Substitutions in a nanobody designed against a nucleotidyltransferase domain-containing protein

The target was a nucleotidyltransferase domain-containing protein from an Actinomycetes bacterium.

Target sequence: MEIAFGPVPLLKAAFEHISGVEAAAIFGSWAHRTLGRPGAPPADIDVLVVGTPDPAQIYDACSRVGATLRRQVNPTILTSHEWNQRTPFLDEVRRGGLLAIAGNLDEDSKE

Starting nanobody, numbered sequentially rather than by an antibody scheme: QVQLVESGGGLVQAGGSLRLSCAASGRTELIYFYGWFRQAPGKERDIVAAINLFGGSTYYADSVKGRFTISRDNAKNTVYLQMNSLKPEDTAVYYCNAKYLERGTGETGSSWGQGTQVTVSS

The two are predicted to dock like this:
């Protein structure tokens, strides 16, 4: 059943063999609906990928997962340095919440 | 809250070139994606090329690799599609797309231009 293979498990599996992926998460309206915020059904799945992967491998993986889910999967690739910047875009991404796929985007602090 | 206006379409002979432009206005600071899509009669709207906010990384459909180039002028909030070595199969309405976040909520938004016709005669 396609529901049992939802976007997080599929993207995790697709990314696990791509070198350079330090962290990844779903952001935007898809993440919000999954986290329980009301709103319109999202058309696309927006994915943040942090690290230094080959962009071709990320786009190919997202295309394969998108074909399985019958939805567009749109990657946004940035370095760890870029992720740590304070920009209006990144502030809104953090404010809205994330649905983790790989690594931990908030794991910079030590206990 | 983002408006897009395409221009640059027209009629051109096979082997020719066109440059499409897409000017963005409104709340452009939260745009994270620009894409060019095309739709031929009776077909689905397909992605042609895209450019990412960070690093300027680009994507091209296999059918246009080596012939089409997407670029962005951040100062003008404009994205371009340079189309070279045009073929009759490139005939379609070309649409500009921008994806952005809504300020305050982080909801994903999407805007489309009106489309510009490209016709390539043999």
């Amino acid at each position: 059943m396609e529901i049992a293979f939802g976007p997080v498990p599929l993207l995790k599996a697709a990314f696990e063999h791509i070198s350079g992926v330090e962290a990844a998460a779903i952001f935007g309206s898809w993440a919000h609906r999954t986290l329980g915020r009301p709103g319109a059904p999202p058309a696309d799945i927006d994915v943040l990928v942090v690290g230094t992967p080959d962009p071709a491998q990320i786009y190919d993986a997202c295309s394969r997962v998108g074909a399985t889910l019958r939805r567009q999967v749109n990657p946004t690739i940035l370095t760890s340095h870029e992720w740590n910047q304070r920009t209006p875009f990144l502030d809104e991404v953090r404010r809205g919440g994330l649905l983790a796929i790989a690594g931990n985007l908030d794991e910079d602090s030590k206990e | 809250q983002v408006q897009l206006v395409e221009s640059g379409g027209g009629l051109v002979q096979a082997g020719g070139s066109l440059r499409l432009s897409c000017a963005a206005s409104g709340r452009t600071e939260l745009i994270y994606f620009y894409g060019w899509f095309r739709q031929a009669p009776g077909k689905e709207r397909d992605i042609v090329a895209a450019i990412n906010l960070f690093g300027g990384s680009t994507y091209y459909a296999d059918s246009v690799k080596g012939r089409f180039t997407i670029s962005r002028d951040n100062a003008k909030n404009t994205v371009y599609l340079q189309m070279n070595s045009l073929k009759p199969e490139d005939t379609a309405v070309y649409y500009c797309n921008a994806k952005y976040l809504e300020r305050g909520t982080g909801e994903t938004g999407s805007s489309w231009g009106q489309g510009t016709q490209v016709t390539v005669s043999s």

Every structure and outcome described here was computed, and no binding was measured.

1. Changing leucine 101 to glycine and glutamate 107 to aspartate, both in the nanobody's CDR3, left the ranking essentially unchanged. Leu101 had rested against the target's Phe27, Phe89, Glu92 and Val93, whereas glycine only grazed Phe89. Asp107 lost a hydrogen bond to the target's Ser29 but kept the one to His32 and the salt bridge with Arg33. The contacts did not explain why these losses were tolerated. The starting design remained the template, the best design so far.

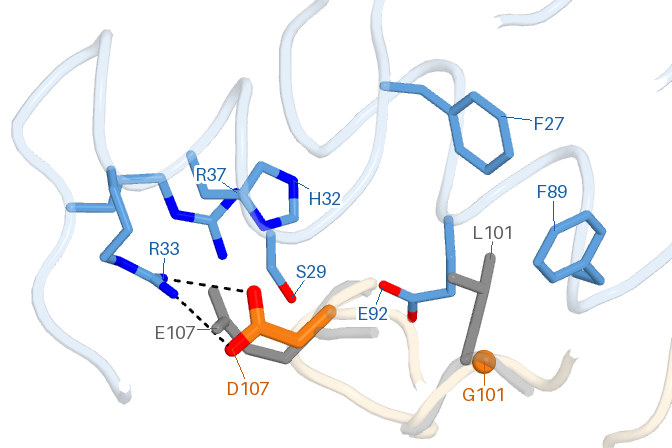
Leucine 101 to glycine and glutamate 107 to aspartate, with old side chains gray, new ones orange and target residues, including His32, Arg33 and Phe89, blue. Here and below, any dashes link polar atoms that lie close in one sampled model; some don't hold up in repeat predictions, and the text doesn't count them.

2. The substitution of phenylalanine 54 to proline, in CDR2, was predicted to improve binding. Phenylalanine had lain against the target's Leu78, Glu82, Phe89 and Leu90, and proline retained Leu78 and Phe89. Its compact nonpolar ring may have suited this largely hydrophobic patch while stiffening the loop. This variant became the template.

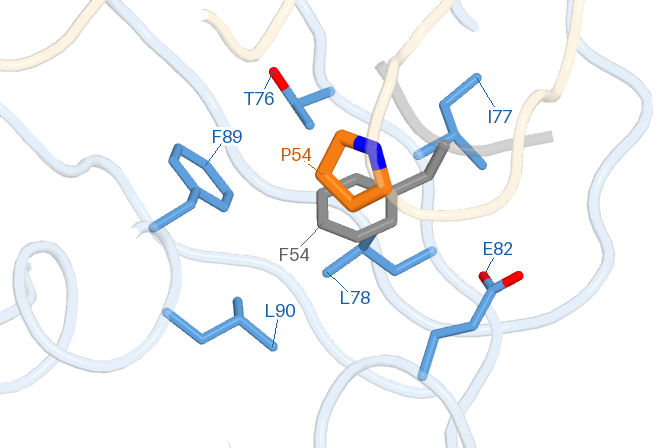
Phenylalanine 54 to proline, with the target's Leu78, Glu82, Phe89 and Leu90.

3. Leucine 53 to phenylalanine, also in CDR2, ranked better. Leucine had made no stable contact, and the ring only brushed the target's Thr76, Leu78 and Phe89. The benefit may have been indirect, since the nanobody's Asn52 now met the target's Ile77, and Pro54 reached Leu90. The substitution was carried forward.

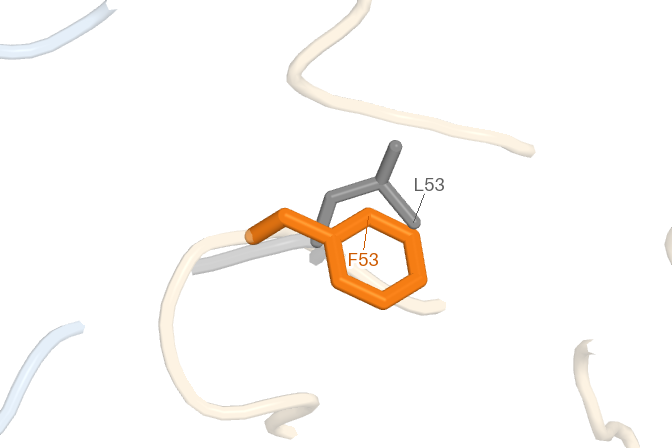
Leucine 53 to phenylalanine, with no target residue near enough to be drawn.

4. Combining phenylalanine 33 to leucine in CDR1 with proline 54 to tyrosine was expected to hurt. Position 33 exchanged glancing contacts with the target's Tyr59 and Pro75 for one with Asn74, while Tyr54 gained the target's Thr87 but lost Leu90. The nanobody's Asn52 shifted its hydrogen bonding from Ile77 to Pro75 and Thr76 on the target. Neither substitution could be blamed alone, and neither was kept.

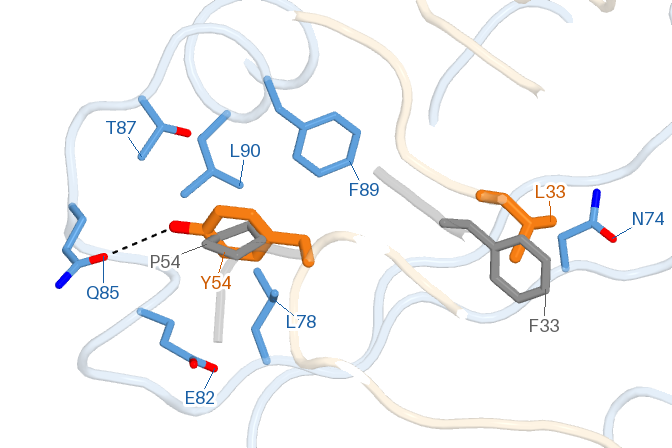
Phenylalanine 33 to leucine and proline 54 to tyrosine, with the target's Asn74, Leu78, Thr87 and Phe89.

5. With tyrosine 32 to leucine, in CDR1, the nanobody was predicted to bind far worse. Leucine still touched the target's Phe27, Thr76 and Phe89, but could not form tyrosine's hydrogen bond to Asp46. That loss, or a poorer fit against the target's aromatic rings, may have been responsible. Tyr32 was retained.

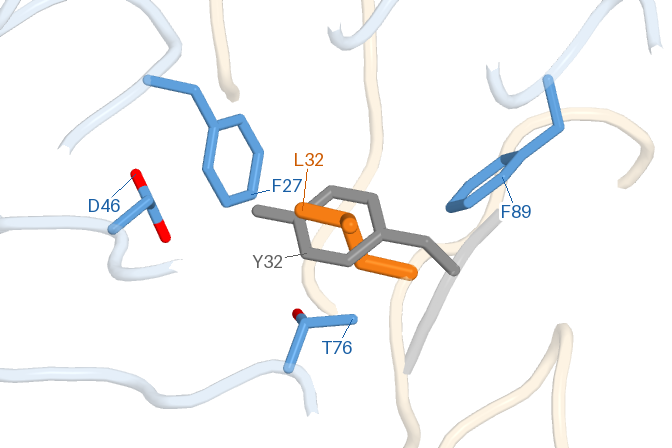
Tyrosine 32 to leucine, with the target's Phe27, Asp46, Thr76 and Phe89.

6. Glycine 106 to serine, in CDR3, ranked worse. Glycine had bonded to the target's Glu92 through its backbone, and serine engaged both the backbone and side chain of that residue. The added contact did not account for the decline; the loop may have needed a conformation that glycine adopts more easily. The template was unchanged.

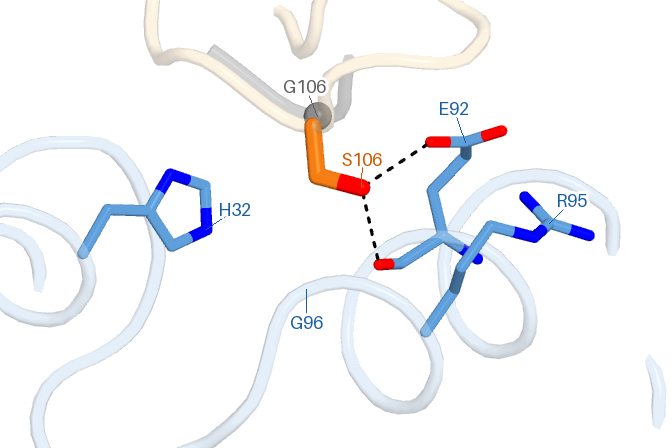
Glycine 106 to serine, with the target's His32, Glu92 and Arg95.

7. Together, proline 54 to methionine and threonine 105 to tryptophan in CDR3 were predicted to be harmful. Methionine left the target's Leu78, Phe89 and Leu90 to the neighboring Phe53 and lay against the polar Glu82 and Gln85. Trp105 kept the backbone hydrogen bond to the target's Arg37 and added one to His32, but the nanobody's Asn52 lost its packing against Thr76 and Ile77. The two effects could not be separated, and the pair was discarded.

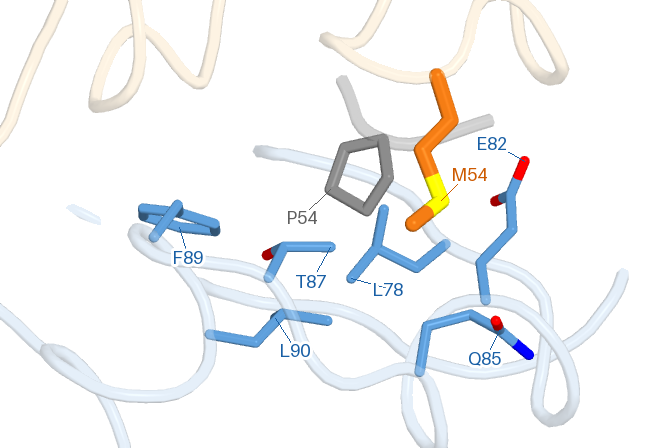
Proline 54 to methionine, with the target's Leu78, Glu82, Gln85 and Phe89.

8. A variant carrying phenylalanine 33 to tryptophan and threonine 108 to phenylalanine, in CDR1 and CDR3 respectively, was predicted to bind better. Tryptophan's ring NH allowed a hydrogen bond to the target's Tyr59, which phenylalanine had only skimmed. Position 108 gave up hydrogen bonds to the target's Ser29 and Asp46 and settled against Phe27, Gly28, Phe89, Glu92 and Val93, a largely nonpolar surface suited to an aromatic ring. The nanobody's Tyr32 also lost its bond to Asp46. Either substitution could have supplied the gain, and both entered the template.

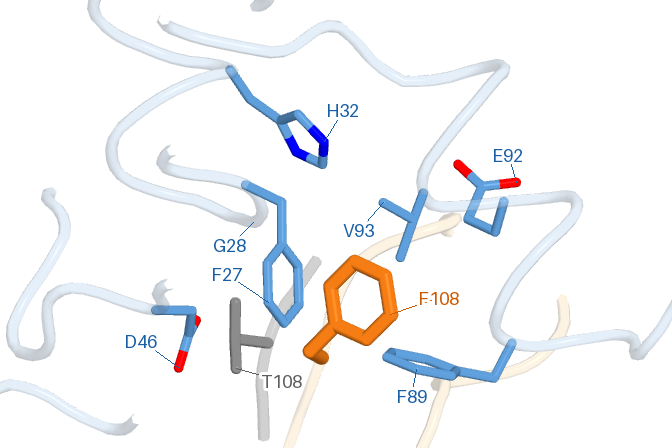
Threonine 108 to phenylalanine, with the target's Phe27, Asp46, Phe89 and Val93.

9. Phenylalanine 108 to leucine was expected to hurt severely. Leucine lost the whole surface around the target's Phe27, Phe89 and Val93 and lay against the charged Asp46 instead. Hydrophobicity alone was apparently insufficient, and the site seemed to require the broad, flat ring. Phe108 stayed.

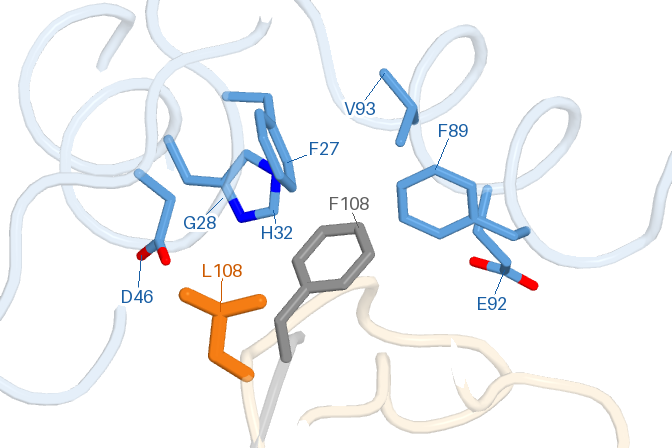
Phenylalanine 108 to leucine, with the target's Phe27, Asp46, Phe89 and Val93.

10. The variant with proline 54 to asparagine ranked below the template and was dropped. Asparagine formed a hydrogen bond to the target's Glu82 but surrendered proline's packing against Leu78, Gln85 and Leu90, while the nanobody's Asn52 again lost packing against Thr76 and Ile77. Proline probably contributed loop shape as well as nonpolar surface.

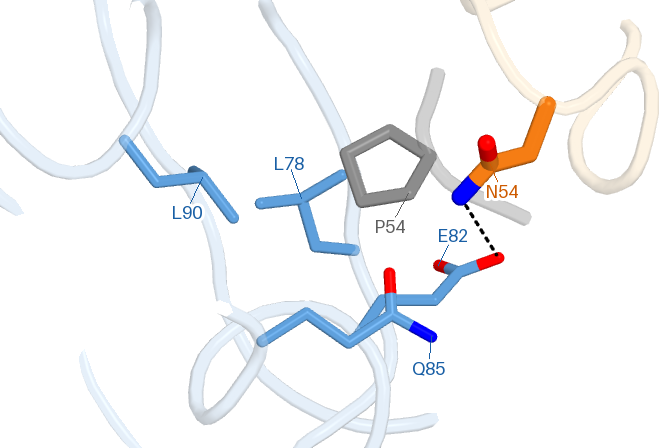
Proline 54 to asparagine, with the target's Leu78, Glu82, Gln85 and Leu90.

11. Predicted binding was far worse after changing the nanobody's tyrosine 59 to aspartate, in CDR2. The ring had covered Pro55, Ala56 and Tyr59 on a target helix, and the short, charged aspartate touched only Pro55. The pose shifted, and the nanobody's Trp33 and Ala50 both lost the target's Tyr59, suggesting that the ring had anchored this edge of the interface. Tyrosine was kept.

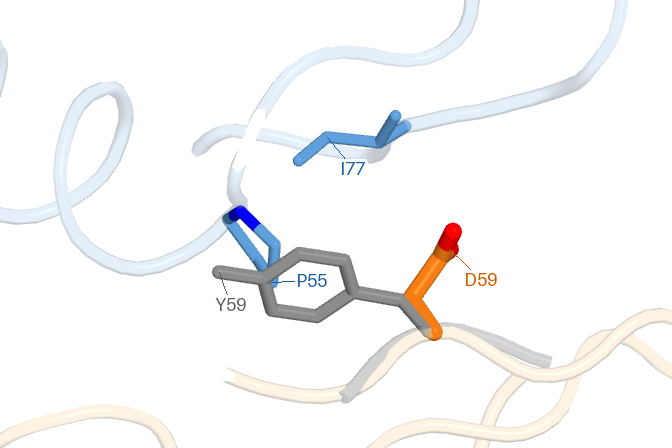
Tyrosine 59 to aspartate, with the old nanobody laid onto the new pose, beside the target's Pro55 and Ile77.

12. Tyrosine 32 to phenylalanine, paired with glycine 106 to aspartate, ranked far worse. The ring at position 32 kept the target's Phe89 but lost Phe27. Where glycine had made only faint contacts, Asp106 formed salt bridges with the target's Arg37 and Arg95 but also approached the like-charged Glu92. Repulsion, loop strain or the missing hydroxyl could each have contributed, and neither substitution was adopted.

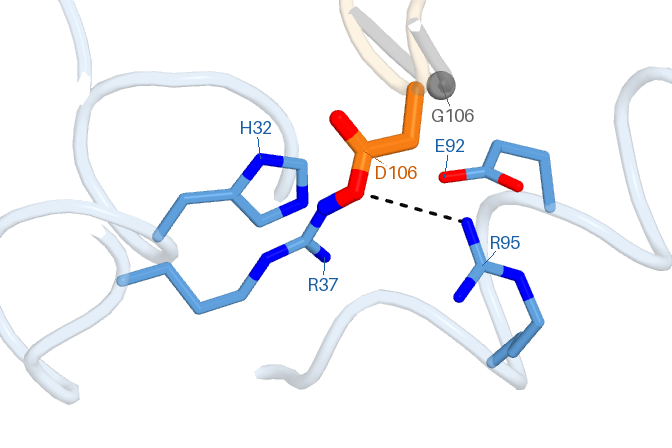
Glycine 106 to aspartate, with the target's Arg37, Glu92 and Arg95.

13. Serine 57 to aspartate, in CDR2, was predicted to be very harmful. Serine had sat against the target's Ile77. Aspartate lost this contact and placed a negative charge near the target's Glu82, which probably repelled it. The template kept serine.

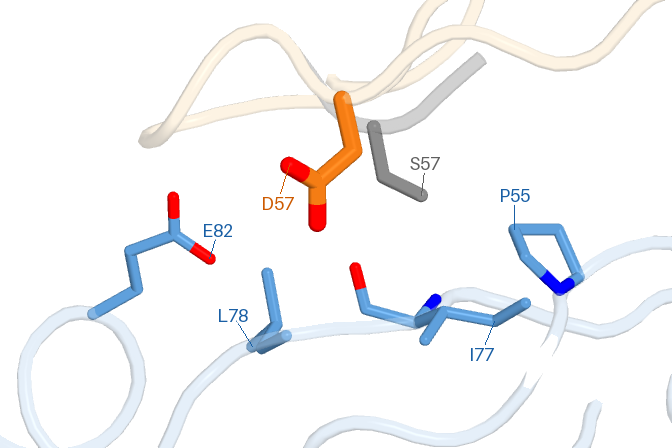
Serine 57 to aspartate, with the target's Ile77, Leu78 and Glu82.

14. For tyrosine 32 to serine, the ranking was far worse. Tyrosine had lain against the target's Phe27 and Phe89, but the variant gave no reliable binding pose, so new contacts could not be assigned. Together with the leucine variant, this suggested that the large ring mattered and that a hydroxyl alone could not replace it. Tyr32 remained.

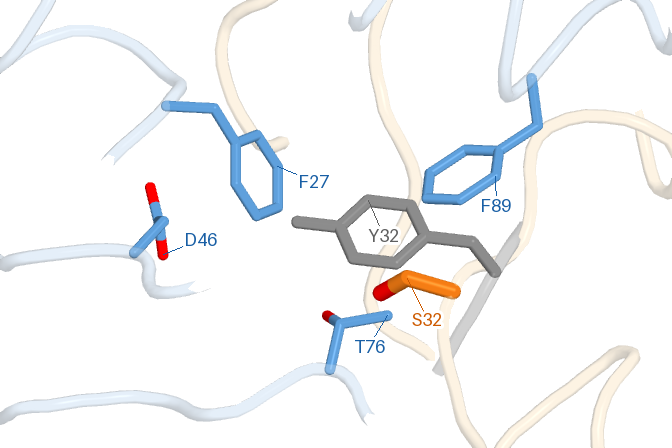
Tyrosine 32 to serine, with the target's Phe27, Asp46, Thr76 and Phe89.

15. On its own, glutamate 107 to aspartate was expected to hurt greatly and was not kept. Aspartate preserved the hydrogen bond to the target's His32 and the salt bridge with Arg33, and also touched Ser29, while the nanobody's Leu30 lost the target's Pro88. These modest changes did not explain so large a fall. The substitution had appeared harmless in variant 1, alongside Gly101 and on an earlier template, so its cost seemed to depend on context.

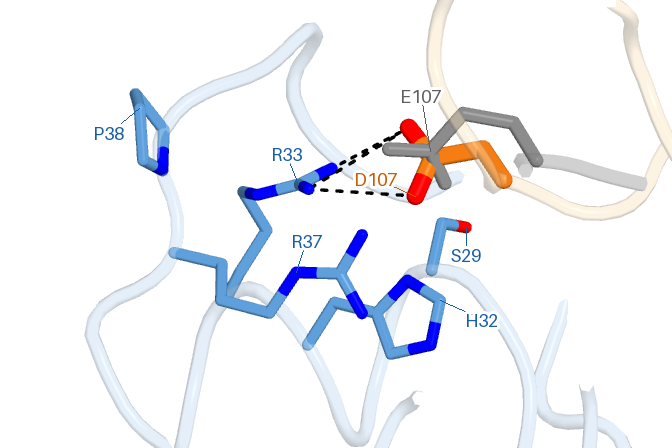
Glutamate 107 to aspartate, with the target's Ser29, His32 and Arg33.

16. Glycine 55 to glutamine, in CDR2, also ranked far worse. Glycine had scarcely reached the target's Glu82, whereas glutamine lay against it and bonded to it through the backbone. However, the nanobody's Asn52 lost packing against the target's Thr76 and Ile77, suggesting that a side chain here distorted the loop. Gly55 was retained.

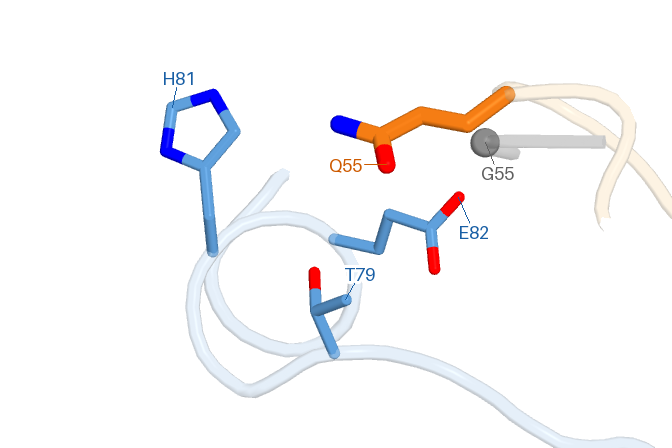
Glycine 55 to glutamine, with the target's Thr79, His81 and Glu82.

17. The nanobody was predicted to bind far worse with glutamate 107 to leucine. Leucine could form neither the hydrogen bond to the target's His32 nor the salt bridge with Arg33, and merely grazed Ser29. A nonpolar side chain was probably ill suited to this basic site, and glutamate stayed.

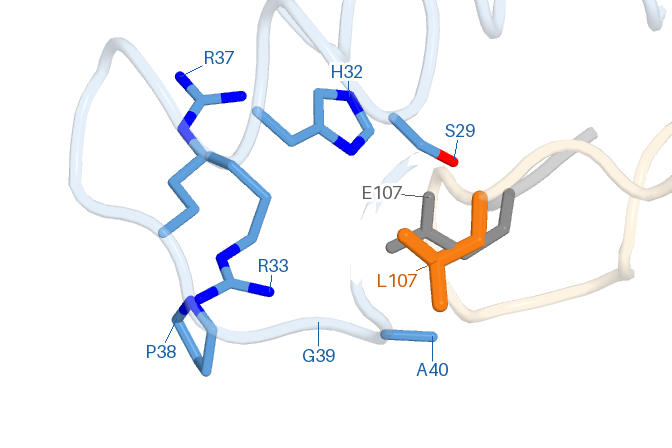
Glutamate 107 to leucine, with the target's Ser29, His32 and Arg33.

The best design overall was variant 8, which combined Trp33, Phe53, Pro54 and Phe108. It ranked far better than the starting nanobody, and its interface was predicted with confidence.

Final sequence: QVQLVESGGGLVQAGGSLRLSCAASGRTELIYWYGWFRQAPGKERDIVAAINFPGGSTYYADSVKGRFTISRDNAKNTVYLQMNSLKPEDTAVYYCNAKYLERGTGEFGSSWGQGTQVTVSS

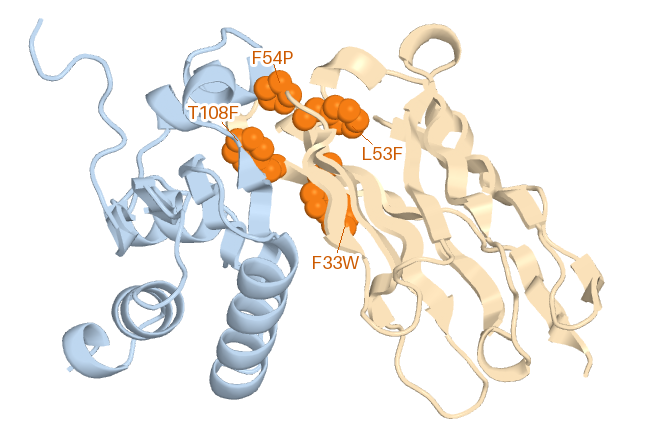
The final complex, with the target pale blue, the nanobody pale orange and the side chains that differ from the start as orange spheres.

The predictions favored a binder that covered the target's Phe27 and Phe89 with aromatic rings, supplied by Tyr32 and Phe108. They also favored the binder's Tyr59 against the helix bearing the target's Pro55, Ala56 and Tyr59, with Trp33 hydrogen bonding nearby, although the tryptophan's contribution was never isolated. In CDR2, Phe53, the rigid Pro54, Gly55 and the small, neutral Ser57 were preferred, with Asn52 lying along the target's Thr76 and Ile77. In CDR3, the preferences were glycine at position 106 and the full-length acid of Glu107 facing the target's His32 and Arg33. The changes to avoid, according to the predictions, were smaller side chains in place of the rings at positions 32, 59 and 108, negative charge near the target's Glu82, and the replacement of loop proline or glycine, even where it added a hydrogen bond.